Designing a minibinder for a RiboL-PSP-HEPN domain protein

An arginine on one of the target's helices gives this site its most distinctive feature: a positive charge on a long stalk that a binder can also lean against. The target is a RiboL-PSP-HEPN domain-containing protein from Hyphomicrobiales, possibly just one domain of it, and the binder is a helical minibinder of 65 residues. Every structure and effect on binding described here comes from computation, not experiment.

Target sequence: MVDLNLTYVDELINVRHVLHGGARGAPKKVEDGSREGASINRSCVVMMSALLQAYVQDVFKICAIQALPTLNTDAVWAAYWKQMKGWGNPSADNIKTLFLKIGVSDVFDGLSWRNCPNTTVRSRLNQLNHVRNSIAHGATVLRVNDADYALTLVKIKTFRNYAEQFADRFEQHALGI

Starting binder: MKAKEIRKALKKLRKRIFKVQKIIDKLIKETEDGDLKKALSKVNDALVNADDIALEVIEKLKELE

Backbone model:
Amino acid sequence: MVDLNLTYVDELINVRHVLHGGARGAPKKVEDGSREGASINRSCVVMMSALLQAYVQDVFKICAIQALPTLNTDAVWAAYWKQMKGWGNPSADNIKTLFLKIGVSDVFDGLSWRNCPNTTVRSRLNQLNHVRNSIAHGATVLRVNDADYALTLVKIKTFRNYAEQFADRFEQHALGI
Amino acid sequence: MKAKEIRKALKKLRKRIFKVQKIIDKLIKETEDGDLKKALSKVNDALVNADDIALEVIEKLKELE
């Protein structure tokens, strides 16, 4: 079973709570106009995106070897995987495209859970990666759906819980296709 | 209107947003036109963001109670 290790994300969330003294009040702005602890929240997004990318990549390897057992040697896998270098961030479309390469037409088909229908599964991946891309490109003001977007601790916890729920379900779902 | 009452109303709003997302999910599954699927997906993206903001307001109102 492929693991998504959120330990470092949870440590950063805890540092964010300690920095605020356990209070739920909004952090104060710092000299550059950002909120105190904004770097922590931004770091959480970048880390979650990287962890999901690695998780999906490991699940893909298992599925690829299941579909084509000759890939189950280090040398053959390395040669095969070299062609996959840079498959992209873990957006819904990039994950679909990755799994299409082993004959899975839509790896997300049928994937849903309580309070998260299939379209929302895809929306959450795309939102996380859109926000991550904005951060990586140096955006000081984030925008989602053509509006300013505040990357709050509540949103970080929402993304964190989504990442956990996704990782609890995606491997078994992908293997059952 | 007091903070607690607004918080309860927002919790009801979030439940209604989820119901609409289930409808959109069904519509996307029943639609064959790729451009229409993408348009419906954009509606859902907006609902995800609205739900997140609603949760943030709920958490902020707990601080005022």

The arginine is the target's Arg124. At the outset, the binder's second helix rests Val48 against it and pairs Asp52 with its charge, while Glu56 forms a salt bridge with the target's Lys155. From the first helix, Asp25 hydrogen-bonds to the target's backbone at Asn118 and Thr119. Each variant is built on, and compared with, the best design so far, called the incumbent. Mutations are always in the binder.

1. The variant with leucine in place of Asn49 is predicted to gain affinity. On the second helix, the asparagine only grazes the target's Gln127, Asn145 and Tyr149, whereas leucine settles against the last two. A nonpolar side chain probably suits the tyrosine ring, and it costs less to strip of water than an amide. Leu49 is carried forward.

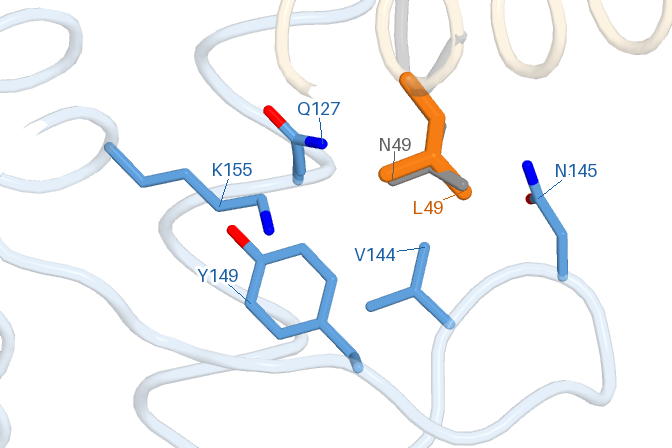
Leucine in place of Asn49 near the target's Asn145 and Tyr149, with the old side chain gray, the new one orange and target residues blue. Only one of the repeated predictions is pictured each time, with dashes for its possible hydrogen bonds; the text goes by what most predictions agree on, which may be fewer bonds.

2. With asparagine in place of Ser41, aspartate in place of Asn44 and valine in place of Ala50, predicted affinity falls sharply. The variant has no reliable docked position. In the incumbent, Ser41 and Ala50 touch little or nothing, but Asn44 hydrogen-bonds to the target's Thr120 and Ser123. Burying a charge there may be costly, though the three mutations cannot be judged separately.

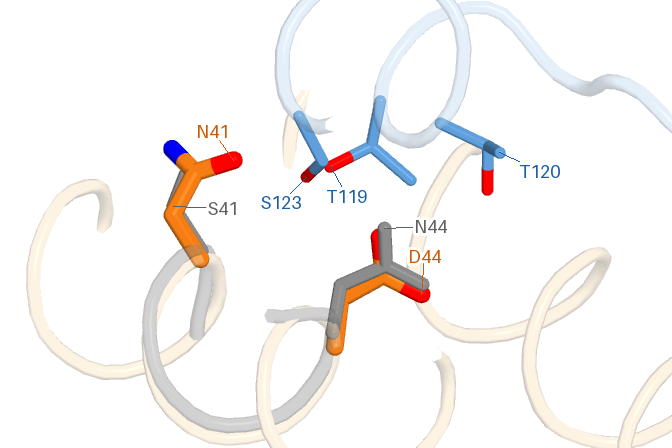
Aspartate in place of Asn44 and asparagine in place of Ser41, overlaid on the incumbent's pose beside the target's Thr119, Thr120 and Ser123.

3. Bottom line on tyrosine in place of Phe18, asparagine in place of both Gln21 and Asp25, and arginine in place of Glu63: poorer predicted binding. Tyr18 adds contact with the target's Pro117, and positions 21 and 63 stay peripheral. Asn25 keeps the backbone hydrogen bond to Thr119 but loses the one to Asn118, while the binder's Asn44 lets go of Ser123. A carboxylate may be the better partner for that backbone, although any of the mutations could contribute.

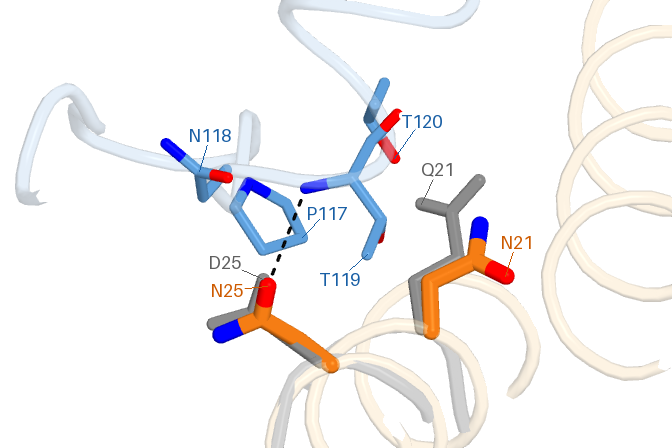
Asparagine in place of Asp25 and Gln21, near the target's Pro117, Asn118, Thr119 and Thr120.

4. Combining glutamate in place of Asp52, tryptophan in place of Leu55 and glutamine in place of Glu63 is a large predicted loss for binding. No convincing complex emerges. Asp52 normally pairs with the target's Arg124, and Leu55 lies against Val154. A longer acid might overshoot its partner, or the bulky indole might not fit.

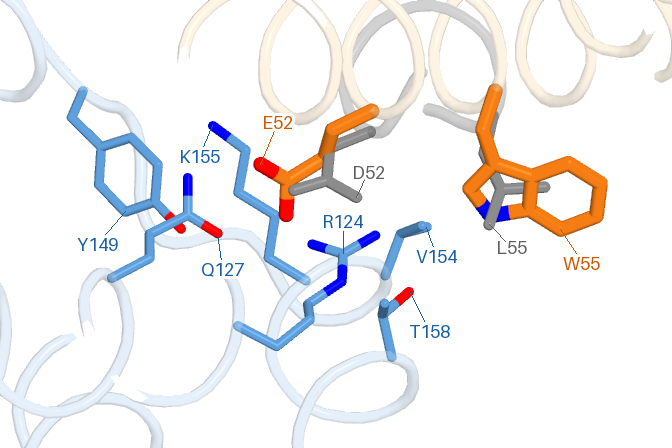
Glutamate in place of Asp52 and tryptophan in place of Leu55, with the target's Arg124, Val154 and Lys155.

5. With valine in place of Ile28, arginine in place of Glu56 and tryptophan in place of Glu63, the binder is expected to bind far less avidly. Its placement becomes uncertain. Ile28 and Glu63 only skim the target, but Glu56 hydrogen-bonds to Thr152 and pairs with Lys155. Putting a positive charge opposite that lysine is the likeliest culprit.

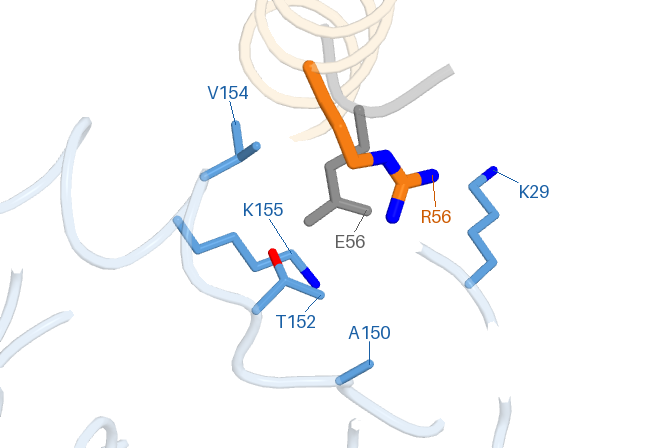
Arginine in place of Glu56, near the target's Thr152, Val154 and Lys155.

6. The variant with valine in place of Gln21, glutamine in place of both Asn44 and Asp45, and histidine in place of Glu56 is predicted to lose much of its affinity. The binder moves to another surface, with Val21 against the target's Leu100, Gln45 bonded to the backbone of Gly103, and His56 beside Thr70 and Val76. Giving up the side chains that engage Thr120, Ser123 and Lys155 all at once may leave too little to hold the original site.

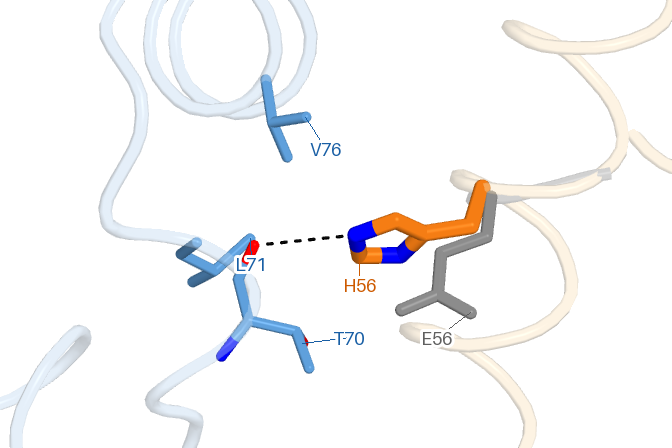
Histidine in place of Glu56 near the target's Thr70, Leu71 and Val76, with the incumbent overlaid on the variant's pose.

7. With isoleucine in place of Phe18, proline in place of Asp25 and asparagine in place of Ala46, computed affinity drops steeply. No dependable binding arrangement is found. In the incumbent, Phe18 touches the target's Asn115 and Ala46 brushes Asn145. Proline is the natural suspect, since it cannot reproduce Asp25's hydrogen bonds and tends to kink a helix.

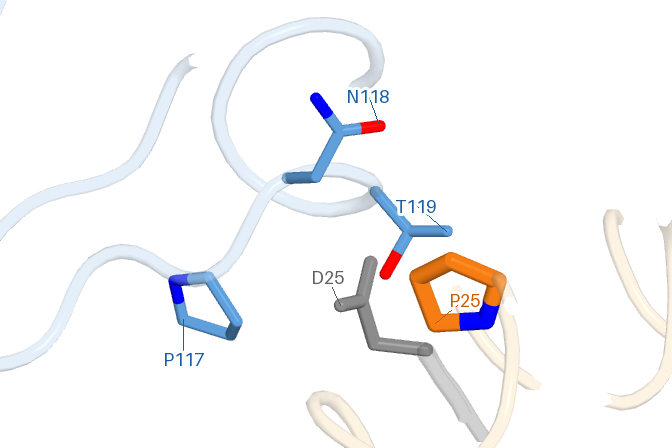
Proline in place of Asp25, beside the target's Pro117, Asn118 and Thr119.

8. Bottom line on valine in place of Asn44: predicted binding is essentially unaffected. Valine gives up the hydrogen bonds to the target's Thr120 and Ser123 but stays against Thr119, which the binder's Ile28 now also meets. Nonpolar contact may make up for the lost bonds. The incumbent keeps Asn44.

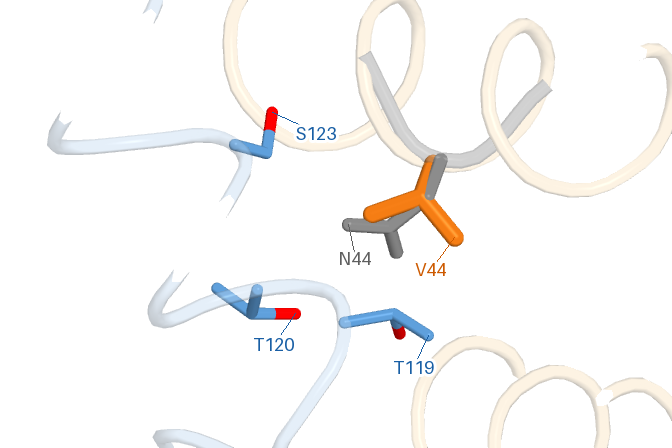
Valine in place of Asn44, with the target's Thr119, Thr120 and Ser123.

9. Combining leucine in place of Phe18, lysine in place of Ala46, asparagine in place of Leu55 and aspartate in place of Glu56 is a predicted gain for binding. Lys46 reaches the backbone of the target's Asn145 and adds a hydrogen bond. Asp56, though shorter, keeps the hydrogen bond to Thr152 and the salt bridge with Lys155. Leu18 and Asn55 preserve contact with Asn115 and Val154 respectively, while the binder's Asn44 loses its bond to Ser123. The lysine is a plausible contributor, but the credit belongs to the set, and all four are carried forward.

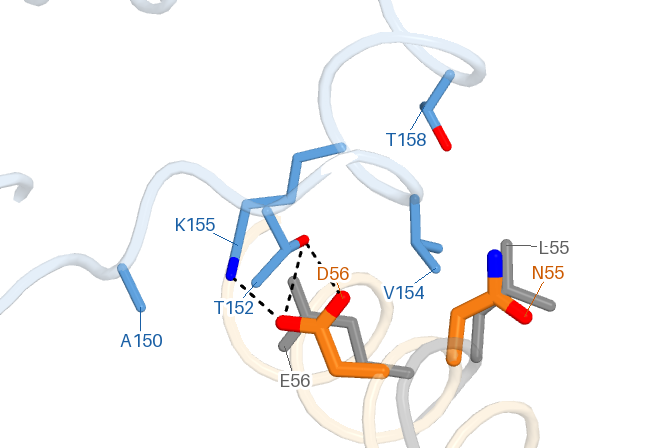
Aspartate in place of Glu56 and asparagine in place of Leu55, near the target's Thr152, Val154 and Lys155.

10. With proline in place of Ile23, asparagine in place of Asp25, aspartate in place of Asn44 and alanine in place of Lys46, the binder is expected to bind much less avidly. Its position cannot be pinned down. Ile23 makes no lasting target contact, but proline could disrupt the first helix. The other mutations alter hydrogen-bonding partners of the target's Asn118, Thr119, Thr120 and Asn145, so several causes are possible.

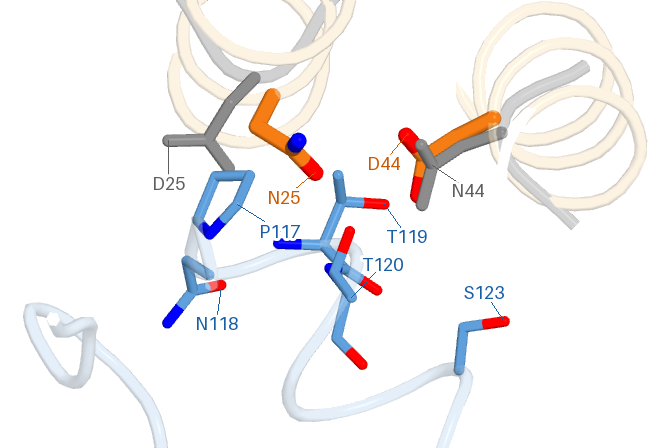
Asparagine in place of Asp25 and aspartate in place of Asn44, overlaid on the incumbent's pose near the target's Asn118, Thr119 and Thr120.

11. The variant with valine in place of Asn44, now on the updated incumbent, is predicted to keep about the same affinity. The bond to the target's Thr120 goes, while Val44 and Ile28 both lie against Thr119, and Asp25 trades packing for a hydrogen bond to that threonine. Again, position 44 seems able to do without its polar contacts. Asn44 stays.

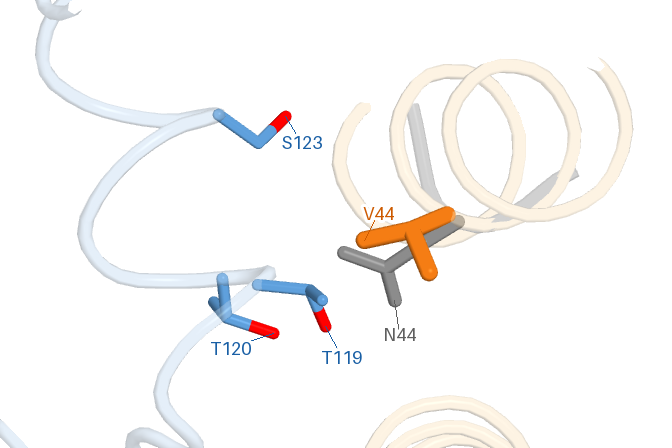
Valine in place of Asn44 in the updated binder, beside the target's Thr119, Thr120 and Ser123.

12. With valine in place of Ile28, phenylalanine in place of Ser41 and valine in place of Ala54, predicted affinity rises. Where serine only brushed the target's Thr119, the ring lies against both Thr119 and Arg122. Val28 remains marginal, and Val54 makes no lasting target contact. Hydrogen bonds also appear from the binder's Gln21 to Thr120, Asn44 to Ser123 and Asp52 to Gln127, suggesting that the helices seat slightly differently. All three mutations are carried forward.

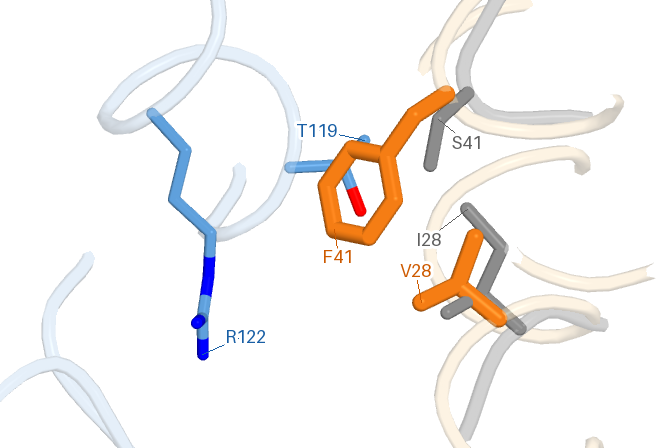
Phenylalanine in place of Ser41 and valine in place of Ile28, near the target's Thr119 and Arg122.

13. Bottom line on methionine in place of Leu49: predicted binding is about the same. Leucine rests against the target's Tyr149, whereas methionine favors Asn145. This position seems to reward a sizeable nonpolar side chain more than any particular contact. Leu49 stays.

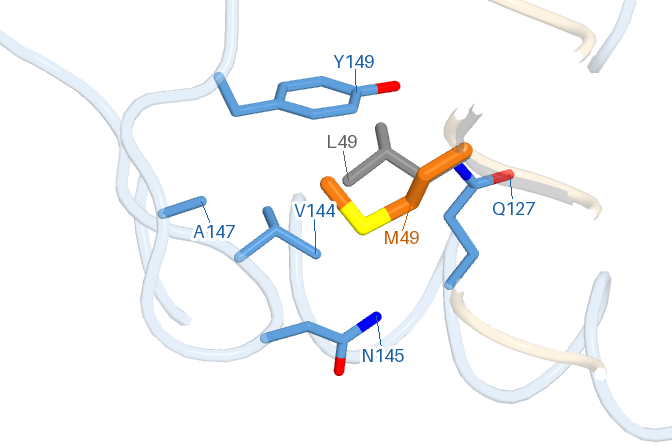
Methionine in place of Leu49, with the target's Asn145 and Tyr149.

14. Phenylalanine in place of Val48 is a large predicted loss for binding. Valine touches the target's Arg124, while the ring spreads across Thr120, Ser123, Arg124 and Gln127. Meanwhile the binder's Gln21 and Asn44 lose their hydrogen bonds to Thr120, and Lys46 loses its bond to Asn145. The ring probably wedges the helices apart, so broader contact at one position costs the fit around it.

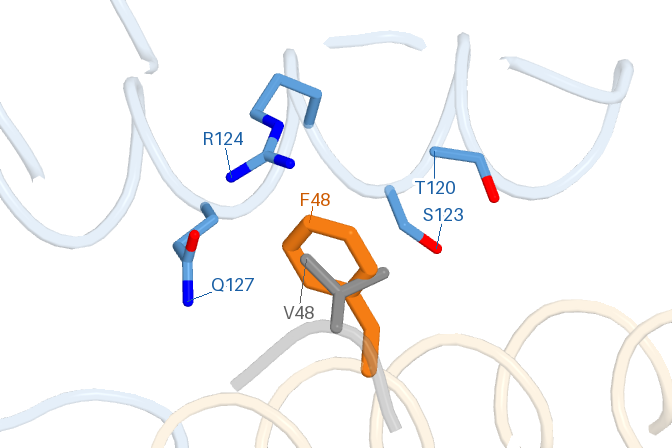
Phenylalanine in place of Val48, against the target's Thr120, Ser123, Arg124 and Gln127.

15. With glutamate in place of Phe41, the binder is expected to bind about as before. The contacts with the target's Thr119 and Arg122 disappear, and no salt bridge replaces them, though the binder's Leu49 gains contact with Val144. The ring therefore looks dispensable, and its contacts alone do not explain the gain in variant 12. Phe41 stays.

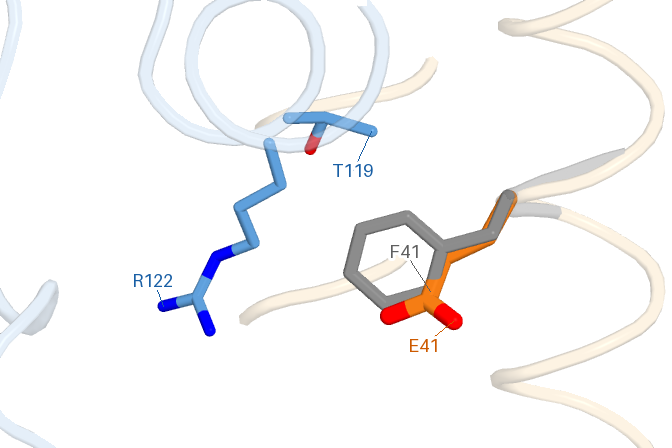
Glutamate in place of Phe41, near the target's Thr119 and Arg122.

The best design overall is variant 12, which has a confidently modelled interface and is predicted to bind far better than the start. Its mutations give it Leu18, Val28, Phe41, Lys46, Leu49, Val54, Asn55 and Asp56.

Final binder: MKAKEIRKALKKLRKRILKVQKIIDKLVKETEDGDLKKALFKVNDKLVLADDIVNDVIEKLKELE

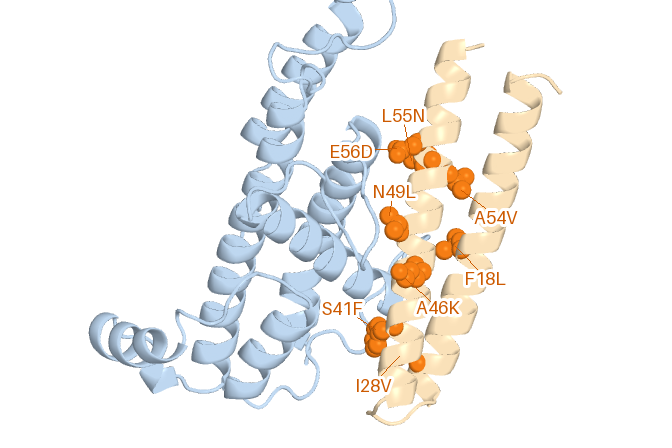
The final complex, with the target pale blue, the binder pale orange and side chains that differ from the start as orange spheres.

So what does this target want? The predictions favor a compact side chain at binder position 48, against the target's Arg124, and leucine or methionine at 49, beside Asn145 and Tyr149. Those preferences rest on single mutations. Evidence from combined mutations favors aspartate at 25 for the backbone of Asn118 and Thr119, aspartate at 52 for Arg124, an acid at 56 for Thr152 and Lys155, and lysine at 46 for the backbone of Asn145. The best design also keeps Gln21 and Asp45, bonded to Thr120 and Ser123. There is more freedom at 44, which accepts asparagine or valine, and at 41, which accepts phenylalanine or glutamate.

The clearest thing to avoid is a bulky ring at 48. Prolines in the first helix, aspartate at 44 and loss of the acid at 25 or 56 also deserve caution, though each appears only alongside other mutations in variants predicted to bind worse.